The target is the flagellar basal-body rod protein FlgC from Nitrospirota.

Target sequence: MISAINSSQSGISAGLKRQEVSANNVANISTEGFKKDTIVQNEGSTGGVVVQIEKSSTPGPQFPEANGSLIEGSNVDLAEEAVNQSIAATTFGANLAALKATQQAEKSIIDLFA

Starting nanobody, numbered sequentially along the chain: EVQLVESGGGLVKPGGSLRLSCAASGFTFSDYALAWFRQAPGKEREFVSAISSDGVTLYVDSVKGRFTISRDNAKNSLYLQMNSLRAEDTAVYYCAAFRNPDDDDDDDLYWGQGTLVTVSS

Computed backbone of the complex, before any changes:
Amino acid sequence: MISAINSSQSGISAGLKRQEVSANNVANISTEGFKKDTIVQNEGSTGGVVVQIEKSSTPGPQFPEANGSLIEGSNVDLAEEAVNQSIAATTFGANLAALKATQQAEKSIIDLFA
Amino acid sequence: EVQLVESGGGLVKPGGSLRLSCAASGFTFSDYALAWFRQAPGKEREFVSAISSDGVTLYVDSVKGRFTISRDNAKNSLYLQMNSLRAEDTAVYYCAAFRNPDDDDDDDLYWGQGTLVTVSS
């Protein structure tokens, strides 16, 4: 049975995963050849959130070396990662608040029978 | 019995610092993600910061760079270091604990009673 508890818990997990992926991308802003991970969120068959991670193939900036060859920088974009971290916090906070409301309603019913 | 007890609130001038603590008991602390929420007078309770069981941290934009969340699993304690405090940070701060969302167990969200932070001249 689909429930508000299951939907809120999957949204909390999605927020945490988005933050983890973004933090890893930022940590690799200076890593040669690094390809950032991106998050795709979809509605699952039960109405919850499904998170998929996709690696970006977008080329990073290229820099010359003294011998004339090129090296490739990371394709991480700090402005994009700031947005992703804001989304992560919003998703996490909203779903935790929704979980609180569902739990309080459930507790009130239990208290009536005690 | 699960308990979350906040402490460290008080009165501080703008630009000052406070460190909030949340002492936990009655559950396996290391299995839980932890969060700080706050509620200003006349406002809805809002999310501030969280730290997962694996140490992943989250901050709302308004506190990023000023607040630092941390946990000490050996002491069953959650902390919030608040620097560069502003008048808009005035609120009752609540800690919360919830289980990893991959678990199917009942009633995995707990809340403390709150600690008041006042930022004023």
């Amino acid at each position: 049975m689909i429930s508000a508890i299951n939907s809120s818990q999957s949204g909390i997990s999605a927020g945490l995963k988005r933050q983890e992926v973004s933090a890893n991308n930022v940590a690799n802003i200076s890593t040669e050849g690094f390809k950032k991970d991106t998050i795709v969120q979809n509605e699952g068959s039960t109405g919850g959130v499904v998170v998929q991670i996709e690696k970006s193939s977008t080329p990073g900036p290229q820099f010359p070396e003294a011998n004339g060859s090129l090296i490739e920088g990371s394709n991480v974009d700090l402005a994009e990662e700031a947005v992703n971290q804001s989304i992560a916090a919003t998703t996490f906070g909203a779903n935790l608040a929704a979980l609180k409301a569902t739990q309080q309603a459930e507790k009130s019913i239990i208290d009536l029978f005690a | 019995e699960v308990q979350l007890v906040e402490s460290g609130g008080g009165l501080v001038k703008p630009g000052g610092s406070l460190r909030l603590s949340c002492a936990a008991s009655g559950f396996t602390f290391s299995d839980y993600a932890l969060a700080w929420f706050r509620q200003a007078p006349g406002k809805e309770r809002e999310f501030v910061s969280a730290i997962s069981s694996d140490g992943v941290t989250l901050y709302v934009d308004s506190v990023k760079g000023r607040f630092t969340i941390s946990r000490d699993n050996a002491k069953n304690s959650l902390y919030l270091q608040m620097n560069s405090l502003r008048a808009e940070d005035t609120a009752v701060y609540y800690c919360a604990a919830f289980r990893n969302p991959d678990d199917d167990d009942d009633d995995d969200l707990y809340w403390g009673q709150g600690t008041l932070v006042t930022v004023s001249s």

All structures and outcomes here are computed predictions, unconfirmed by experiment.

## Candidate 1

The binder's Phe98, in CDR3, rests on target Ile12 and Leu96, while its Asp54 (CDR2) and Asn100 (CDR3) have no steady partner. Should we expect D54S/F98Q/N100D to bind worse than the starting design?

Yes, far worse, and the start remains the running best. The candidate cannot be placed reliably on FlgC, so contacts cannot tell us which swap matters.

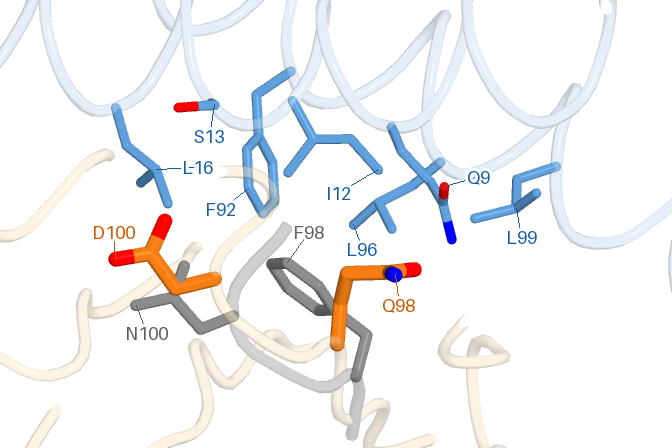
F98Q/N100D near target Gln9, Ile12 and Leu96, with old side chains gray, new ones orange and target residues blue. Only one of the repeated predictions is pictured each time, with dashes for its possible hydrogen bonds; the text counts only contacts that most of the models share.

## Candidate 2

The binder's Ala50 (CDR2) meets target Phe92, and its Leu109 (CDR3) lies against target Leu96, Leu99, Lys100 and Gln103. Does A50F/L109W leave predicted affinity intact?

No, predicted affinity drops, and neither swap is kept. No dependable pose emerges, but both swaps enlarge side chains that already reach the target, so crowding is plausible.

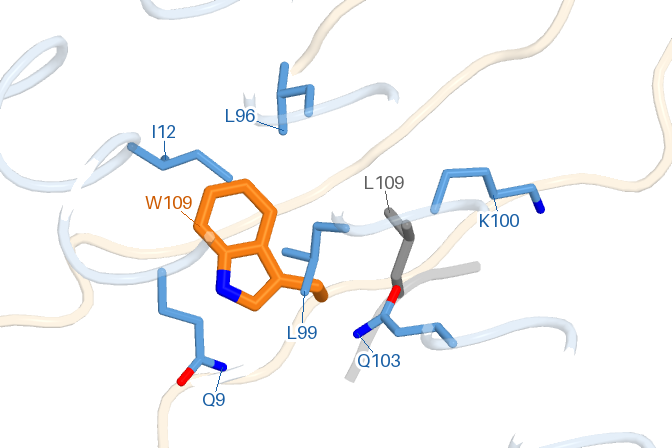
L109W beside target Leu96, Leu99, Lys100 and Gln103.

## Candidate 3

In the binder's CDR3, Asn100 lacks a steady contact and Asp107 sits near another negative charge, target Glu106. How does N100D/D107L alter recognition of the target?

Predicted recognition is about the same, so we keep the start. Binder Leu107 packs against target Leu99 and Gln103, binder Asp100 grazes target Ser13, and binder Leu58 gains target Leu16. Trading a likely repulsion for packing sounds helpful, yet brings no net gain in this pair.

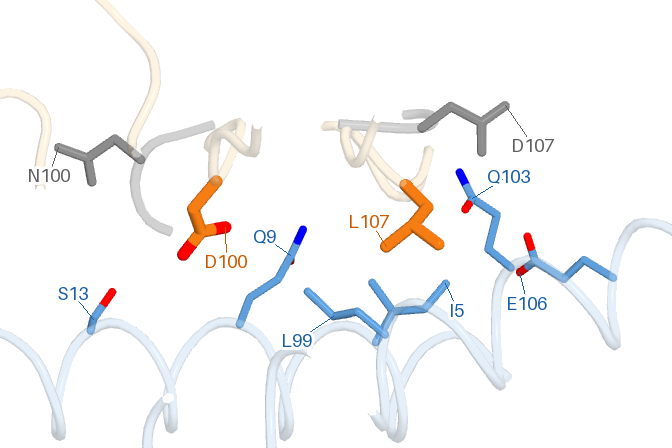
N100D/D107L with target Ser13, Leu99, Gln103 and Glu106.

## Candidate 4

In CDR2, binder Thr57 makes a backbone hydrogen bond to target Gln19, and binder Leu58 contacts target Gln19, Ala88 and Phe92. Binder Phe98 covers target Ile12 and Leu96. Should T57V/L58F/F98M bind worse than the running best?

Yes, it is predicted to bind far worse and is dropped. Its placement is uncertain. All the new side chains are hydrophobic, which suggests that greasiness alone is not enough and shape matters too.

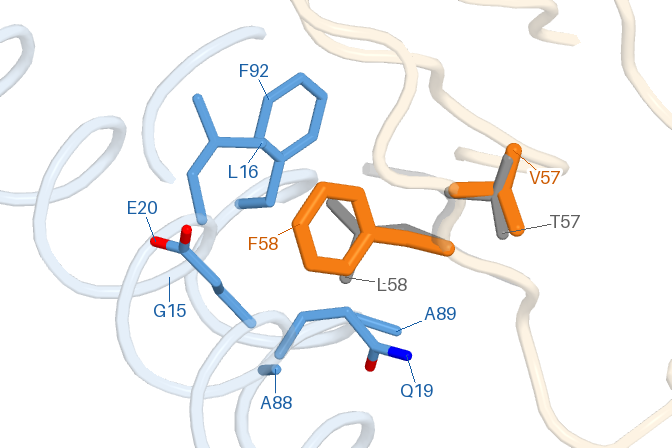
T57V/L58F overlaid on the earlier pose, near target Gln19, Ala88 and Phe92.

## Candidate 5

In CDR3, binder Pro101 touches target Gln9, Ile12 and Ser13, while binder Leu109 lies along the target helix from Leu96 to Gln103. Does predicted affinity survive P101I/L109I?

No, it falls, and we move on without these swaps. With no trustworthy pose, we can only suspect that losing proline loosens the loop, or that isoleucine's earlier branch fits poorly at 109.

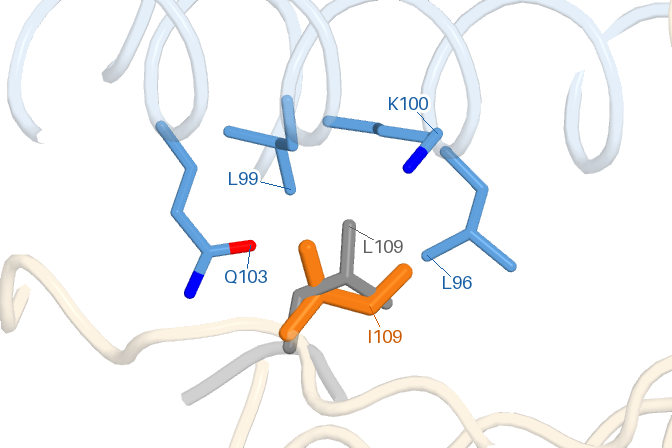
L109I beside target Leu96, Leu99, Lys100 and Gln103.

## Candidate 6

The binder's Ala33 (CDR1) and Asn100 make no lasting contact, and its Phe98 sits on target Ile12 and Leu96. What does A33D/F98Q/N100D do to recognition?

Predicted recognition improves, and this becomes the running best. Binder Gln98 keeps phenylalanine's partners, binder Asp33 brushes target Ile12 and Leu16, and binder Asp100 grazes target Gln9. Binder Leu109 loses target Gln103.

Compare candidate 1, which shares F98Q/N100D. The difference lies in gaining Asp33, keeping Asp54, or both, although such light contacts do not explain it.

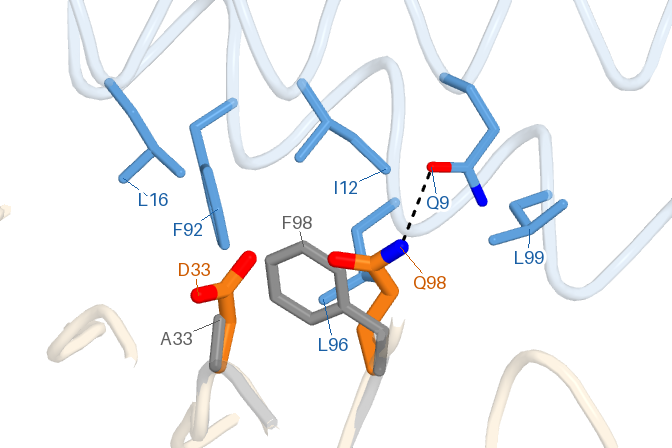
A33D/F98Q with target Ile12, Leu16 and Leu96.

## Candidate 7

Binder Gln98 now contacts target Ile12 and Leu96, and binder Leu109 contacts target Leu96, Leu99 and Lys100. Would you expect Q98F/L109D to bind worse than the new running best?

Yes, the prediction is far worse, with no settled pose, and both swaps are discarded. Aspartate might seem a partner for target Lys100, but burying its charge against leucines is probably costly. The returning phenylalanine may also contribute.

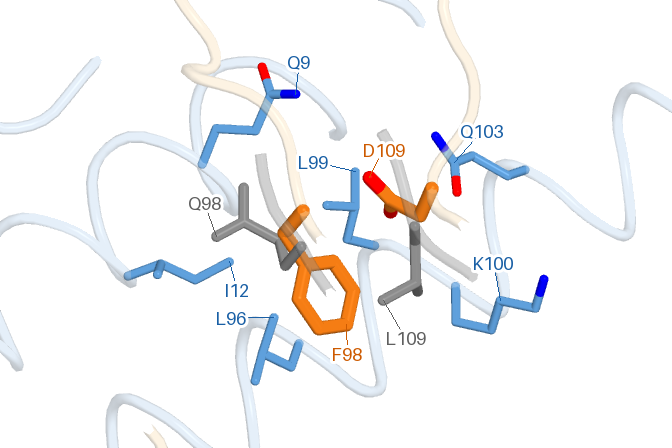
Q98F/L109D with target Ile12, Leu96, Leu99 and Lys100.

## Candidate 8

Binder Thr57 has its backbone hydrogen bond to target Gln19, and binder Pro101 now rests on target Gln9. Does T57Y/P101H leave affinity intact?

Yes, predicted affinity is about the same, and the running best stands. Binder Tyr57 keeps the hydrogen bond, while binder His101 only skims target Gln9. A backbone bond needs no particular side chain, which may be why tyrosine is tolerated.

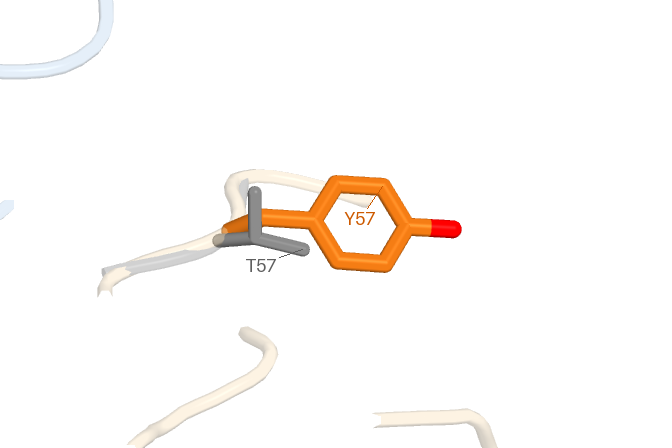
T57Y, with no target residue near enough to draw.

## Candidate 9

In CDR3, binder Gln98 lies on target Ile12 and Leu96, and its neighbour Arg99 just reaches target Gln9. How does Q98F/R99N change recognition?

Predicted recognition worsens sharply, leaving no reliable pose, and the pair is set aside. Restoring Phe98 has again accompanied a large loss. It may suit the present loops poorly, but removing Arg99 could equally disturb CDR3.

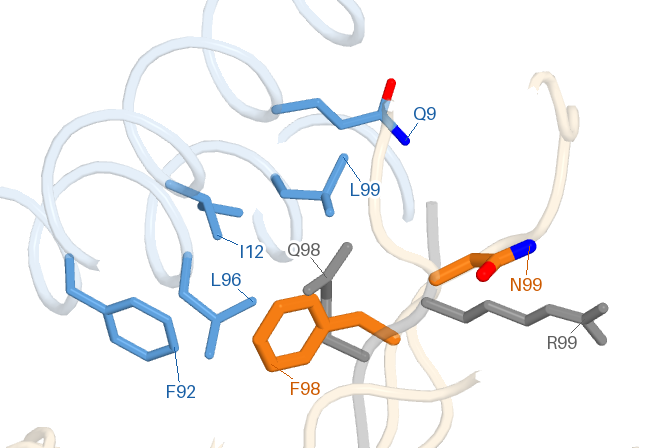
Q98F/R99N with target Gln9, Ile12 and Leu96.

## Candidate 10

Recall that binder Thr57 bonds to target Gln19, and binder Leu109 leans on target Leu96, Leu99 and Lys100. Should T57L/L109Q bind worse than the running best?

Yes, modelled binding is far worse, so neither swap stays. The pose is unresolved. Since position 57 can take tyrosine, suspicion falls more on placing polar glutamine against the target's leucines.

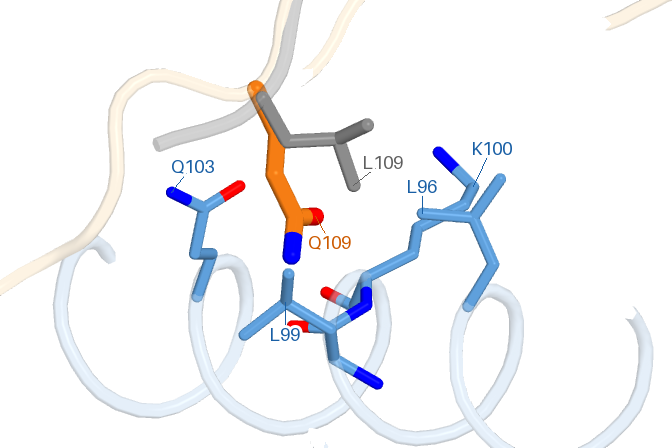
L109Q overlaid on the earlier pose, near target Leu96, Leu99 and Lys100.

## Candidate 11

Binder Asp33 brushes target Ile12 and Leu16, binder Ala50 meets target Phe92, and binder Leu109 covers the patch around target Leu99. Is affinity preserved by D33V/A50L/L109V?

No, predicted affinity drops steeply, and the candidate, which has no clear placement, is rejected. It may crowd position 50 while leaving a gap at 109, and it also removes an aspartate that arrived with the earlier gain.

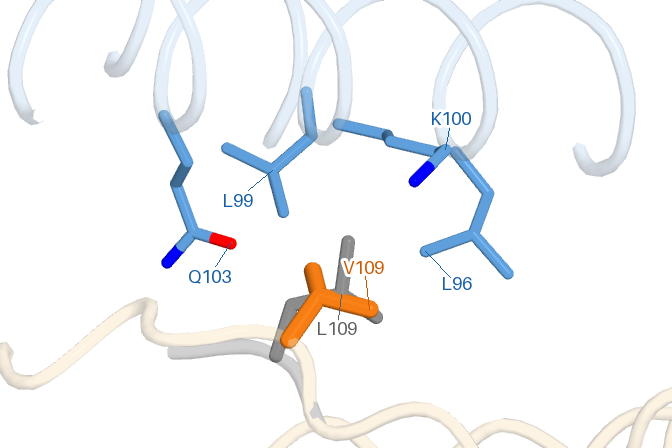
L109V overlaid on the earlier pose, near target Leu96, Leu99 and Lys100.

## Candidate 12

Binder Leu58 nestles among target Gln19, Ala88 and Phe92, while binder Asp108 (CDR3) lightly touches target Gln103. How does L58T/D108Y affect recognition?

Predicted recognition is much poorer, and the running best holds. No firm pose is available, but threonine may be too short and polar to bridge the target's helices as leucine does. Tyrosine's share is unknown.

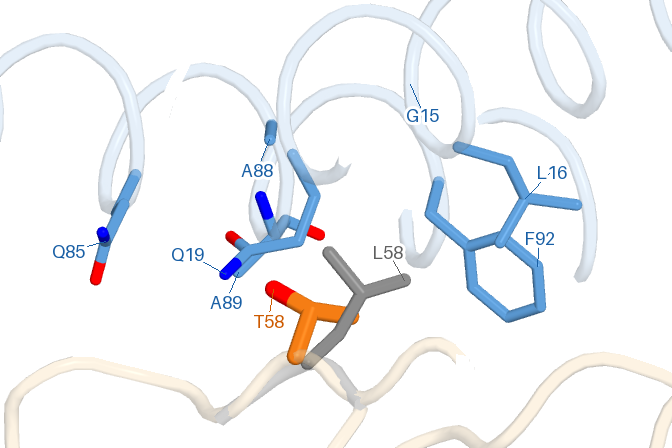
L58T overlaid on the earlier pose, near target Gln19, Ala88 and Phe92.

## Candidate 13

Take binder Leu58 again, against target Phe92, with binder Asp108 near target Gln103 and binder Leu109 on the target's leucine patch. Should L58K/D108N/L109F weaken binding?

Yes, predicted binding is far weaker, and nothing is carried forward. Without a credible pose, the likely suspects are a charge in the largely nonpolar site at 58 and a rigid ring at 109.

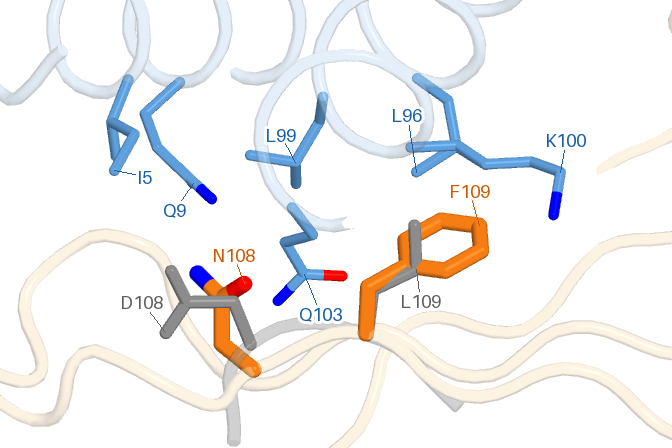
D108N/L109F overlaid on the earlier pose, near target Leu96, Leu99 and Gln103.

## Candidate 14

Binder Ala50 sets its methyl group against target Phe92, and binder Asp108 hardly reaches target Gln103. Does A50I/D108N leave affinity intact?

No, computed affinity falls a long way, and the pair is dropped. The complex is poorly defined. Isoleucine may not fit against the target's ring, although the lost charge at 108 cannot be ruled out.

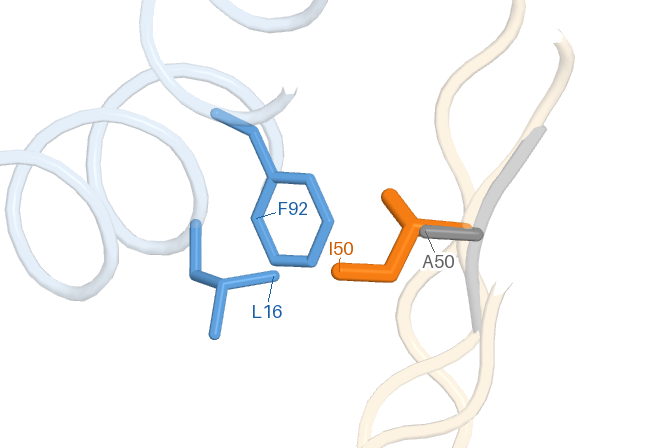
A50I overlaid on the earlier pose, near target Leu16 and Phe92.

## Candidate 15

Binder Ser52 (CDR2) touches target Leu16, binder Leu58 spans target Gln19, Ala88 and Phe92, and binder Gln98 meets target Ile12 and Leu96. What happens to recognition with S52I/L58T/Q98W?

It is predicted to worsen greatly, so we keep the running best. No convincing pose appears. Added bulk at 52 and 98 could hold the surfaces apart, and threonine could again underfill 58.

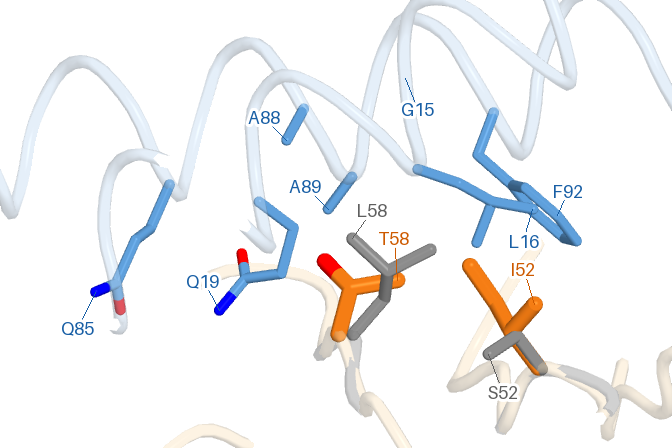
S52I/L58T overlaid on the earlier pose, near target Leu16, Gln19 and Phe92.

## Candidate 16

Binder Ala50 faces target Phe92, binder Asp100 grazes target Gln9, and binder Leu109 contacts target Leu96, Leu99 and Lys100. Should A50V/D100E/L109I bind worse than the running best?

Yes, far worse in the prediction, with no secure pose, and it is discarded. Each swap looks conservative, but valine and isoleucine branch next to the backbone, which closely fitted sites may not accommodate.

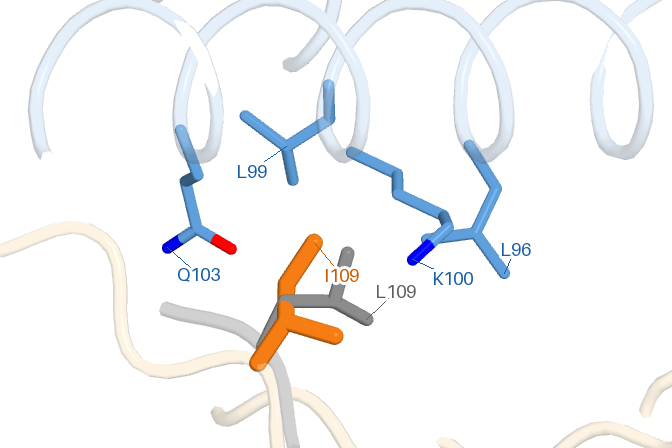
L109I overlaid on the earlier pose, near target Leu96, Leu99 and Lys100.

## Candidate 17

In CDR2, binder Leu58 contacts target Gln19, Ala88 and Phe92, and binder Tyr59 skims target Ala89. Binder Pro101 rests on target Gln9. Does affinity hold up under L58Y/Y59M/P101H?

No, predicted affinity drops heavily, and none is kept. The placement is doubtful. Since His101 is tolerated in candidate 8, the CDR2 swaps are the likelier cause, perhaps through an oversized ring at 58.

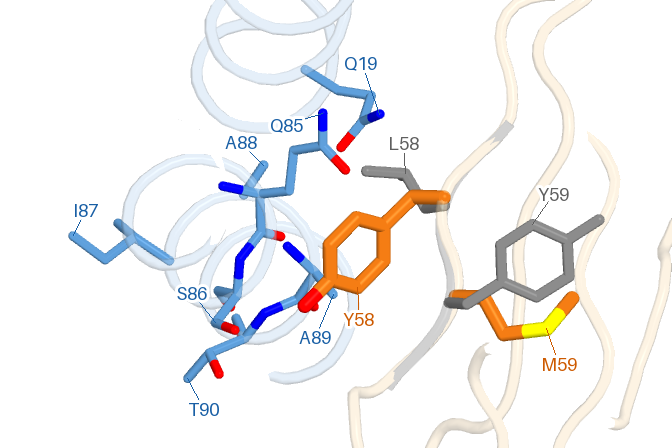
L58Y/Y59M overlaid on the earlier pose, near target Gln19, Ala88 and Ala89.

## Candidate 18

Binder Ala35 (CDR1) lies just within reach of target Phe92 and Leu96, and binder Thr57 bonds to target Gln19. How does A35R/T57G alter recognition?

Modelled recognition is far worse, with no reliable arrangement, and the running best stays. Arginine probably forces bulk and charge into a hydrophobic space, while glycine may make CDR2 too flexible.

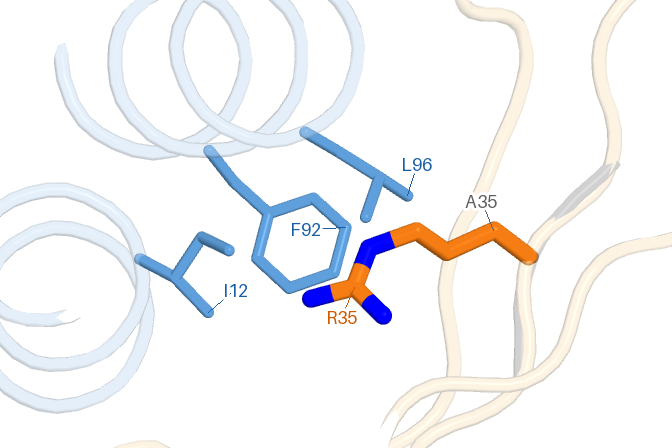
A35R overlaid on the earlier pose, near target Ile12, Phe92 and Leu96.

## Candidate 19

In CDR3, binder Pro101 contacts target Gln9, and binder Asp107 currently has no steady partner. Should P101D/D107L bind worse than the running best?

No, it is predicted to bind better, and both swaps are kept. Binder Leu107 settles against target Leu99 and Gln103, while binder Asp101 only brushes target Gln9. Elsewhere in the loop, Gln98 gains target Leu99, Asp100 packs against target Gln9, and Asp105 reaches target Ile2.

Leucine plausibly extends the hydrophobic contact, yet it has the same partners in candidate 3 without a net gain. The benefit may therefore depend on the loop resettling without proline, or on the swaps already adopted.

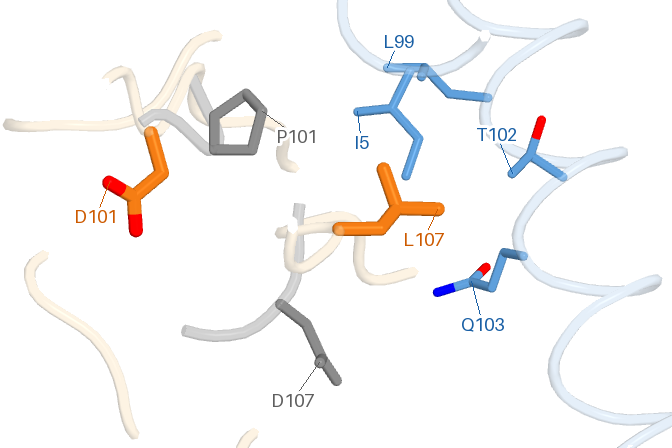
P101D/D107L near target Ile5, Leu99 and Gln103, with the earlier binder overlaid on the new pose.

## What the predictions favor

Candidate 19 is the best overall. It carries A33D/F98Q/N100D/P101D/D107L and is predicted to bind far better than the start, with moderate confidence in its interface.

Final sequence: EVQLVESGGGLVKPGGSLRLSCAASGFTFSDYDLAWFRQAPGKEREFVSAISSDGVTLYVDSVKGRFTISRDNAKNSLYLQMNSLRAEDTAVYYCAAQRDDDDDDDLDLYWGQGTLVTVSS

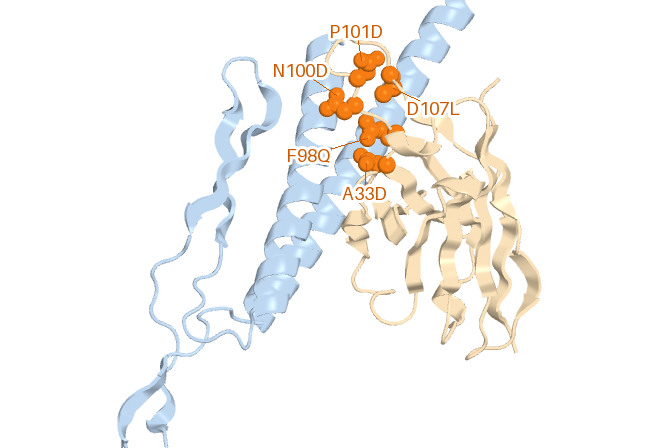
The final complex, with the target pale blue, the binder pale orange and side chains changed from the start as orange spheres.

So what does FlgC want from a binder? The predictions favor a closely fitted hydrophobic surface against its helices. Binder Phe47, Ala50 and Leu58 gather around target Phe92, and binder Phe37 covers target Leu96. Binder Leu107 and Leu109 meet target Leu99 and Gln103, with a backbone hydrogen bond from Leu109 to that glutamine, and binder Trp111 lies against target Lys100.

Polar contacts complete the site: binder Thr57, Asp61 and Lys64 hydrogen-bond to target Gln19, Ser86 and Gln85, respectively. The favored loops combine Asp33, Gln98, Asp100, Asp101 and Leu107, though none earns credit alone.

The predictions argue against enlarging binder Ala50 or replacing binder Leu58 or Leu109, since every candidate that does so fares worse. The same holds for arginine at 35, and for exchanging Gln98 for an aromatic residue. Those swaps always come with others, so each warning is an inference. The pattern favors keeping the small alanine and the fitted leucines, and exploring at positions such as 100, 101 and 107 in CDR3.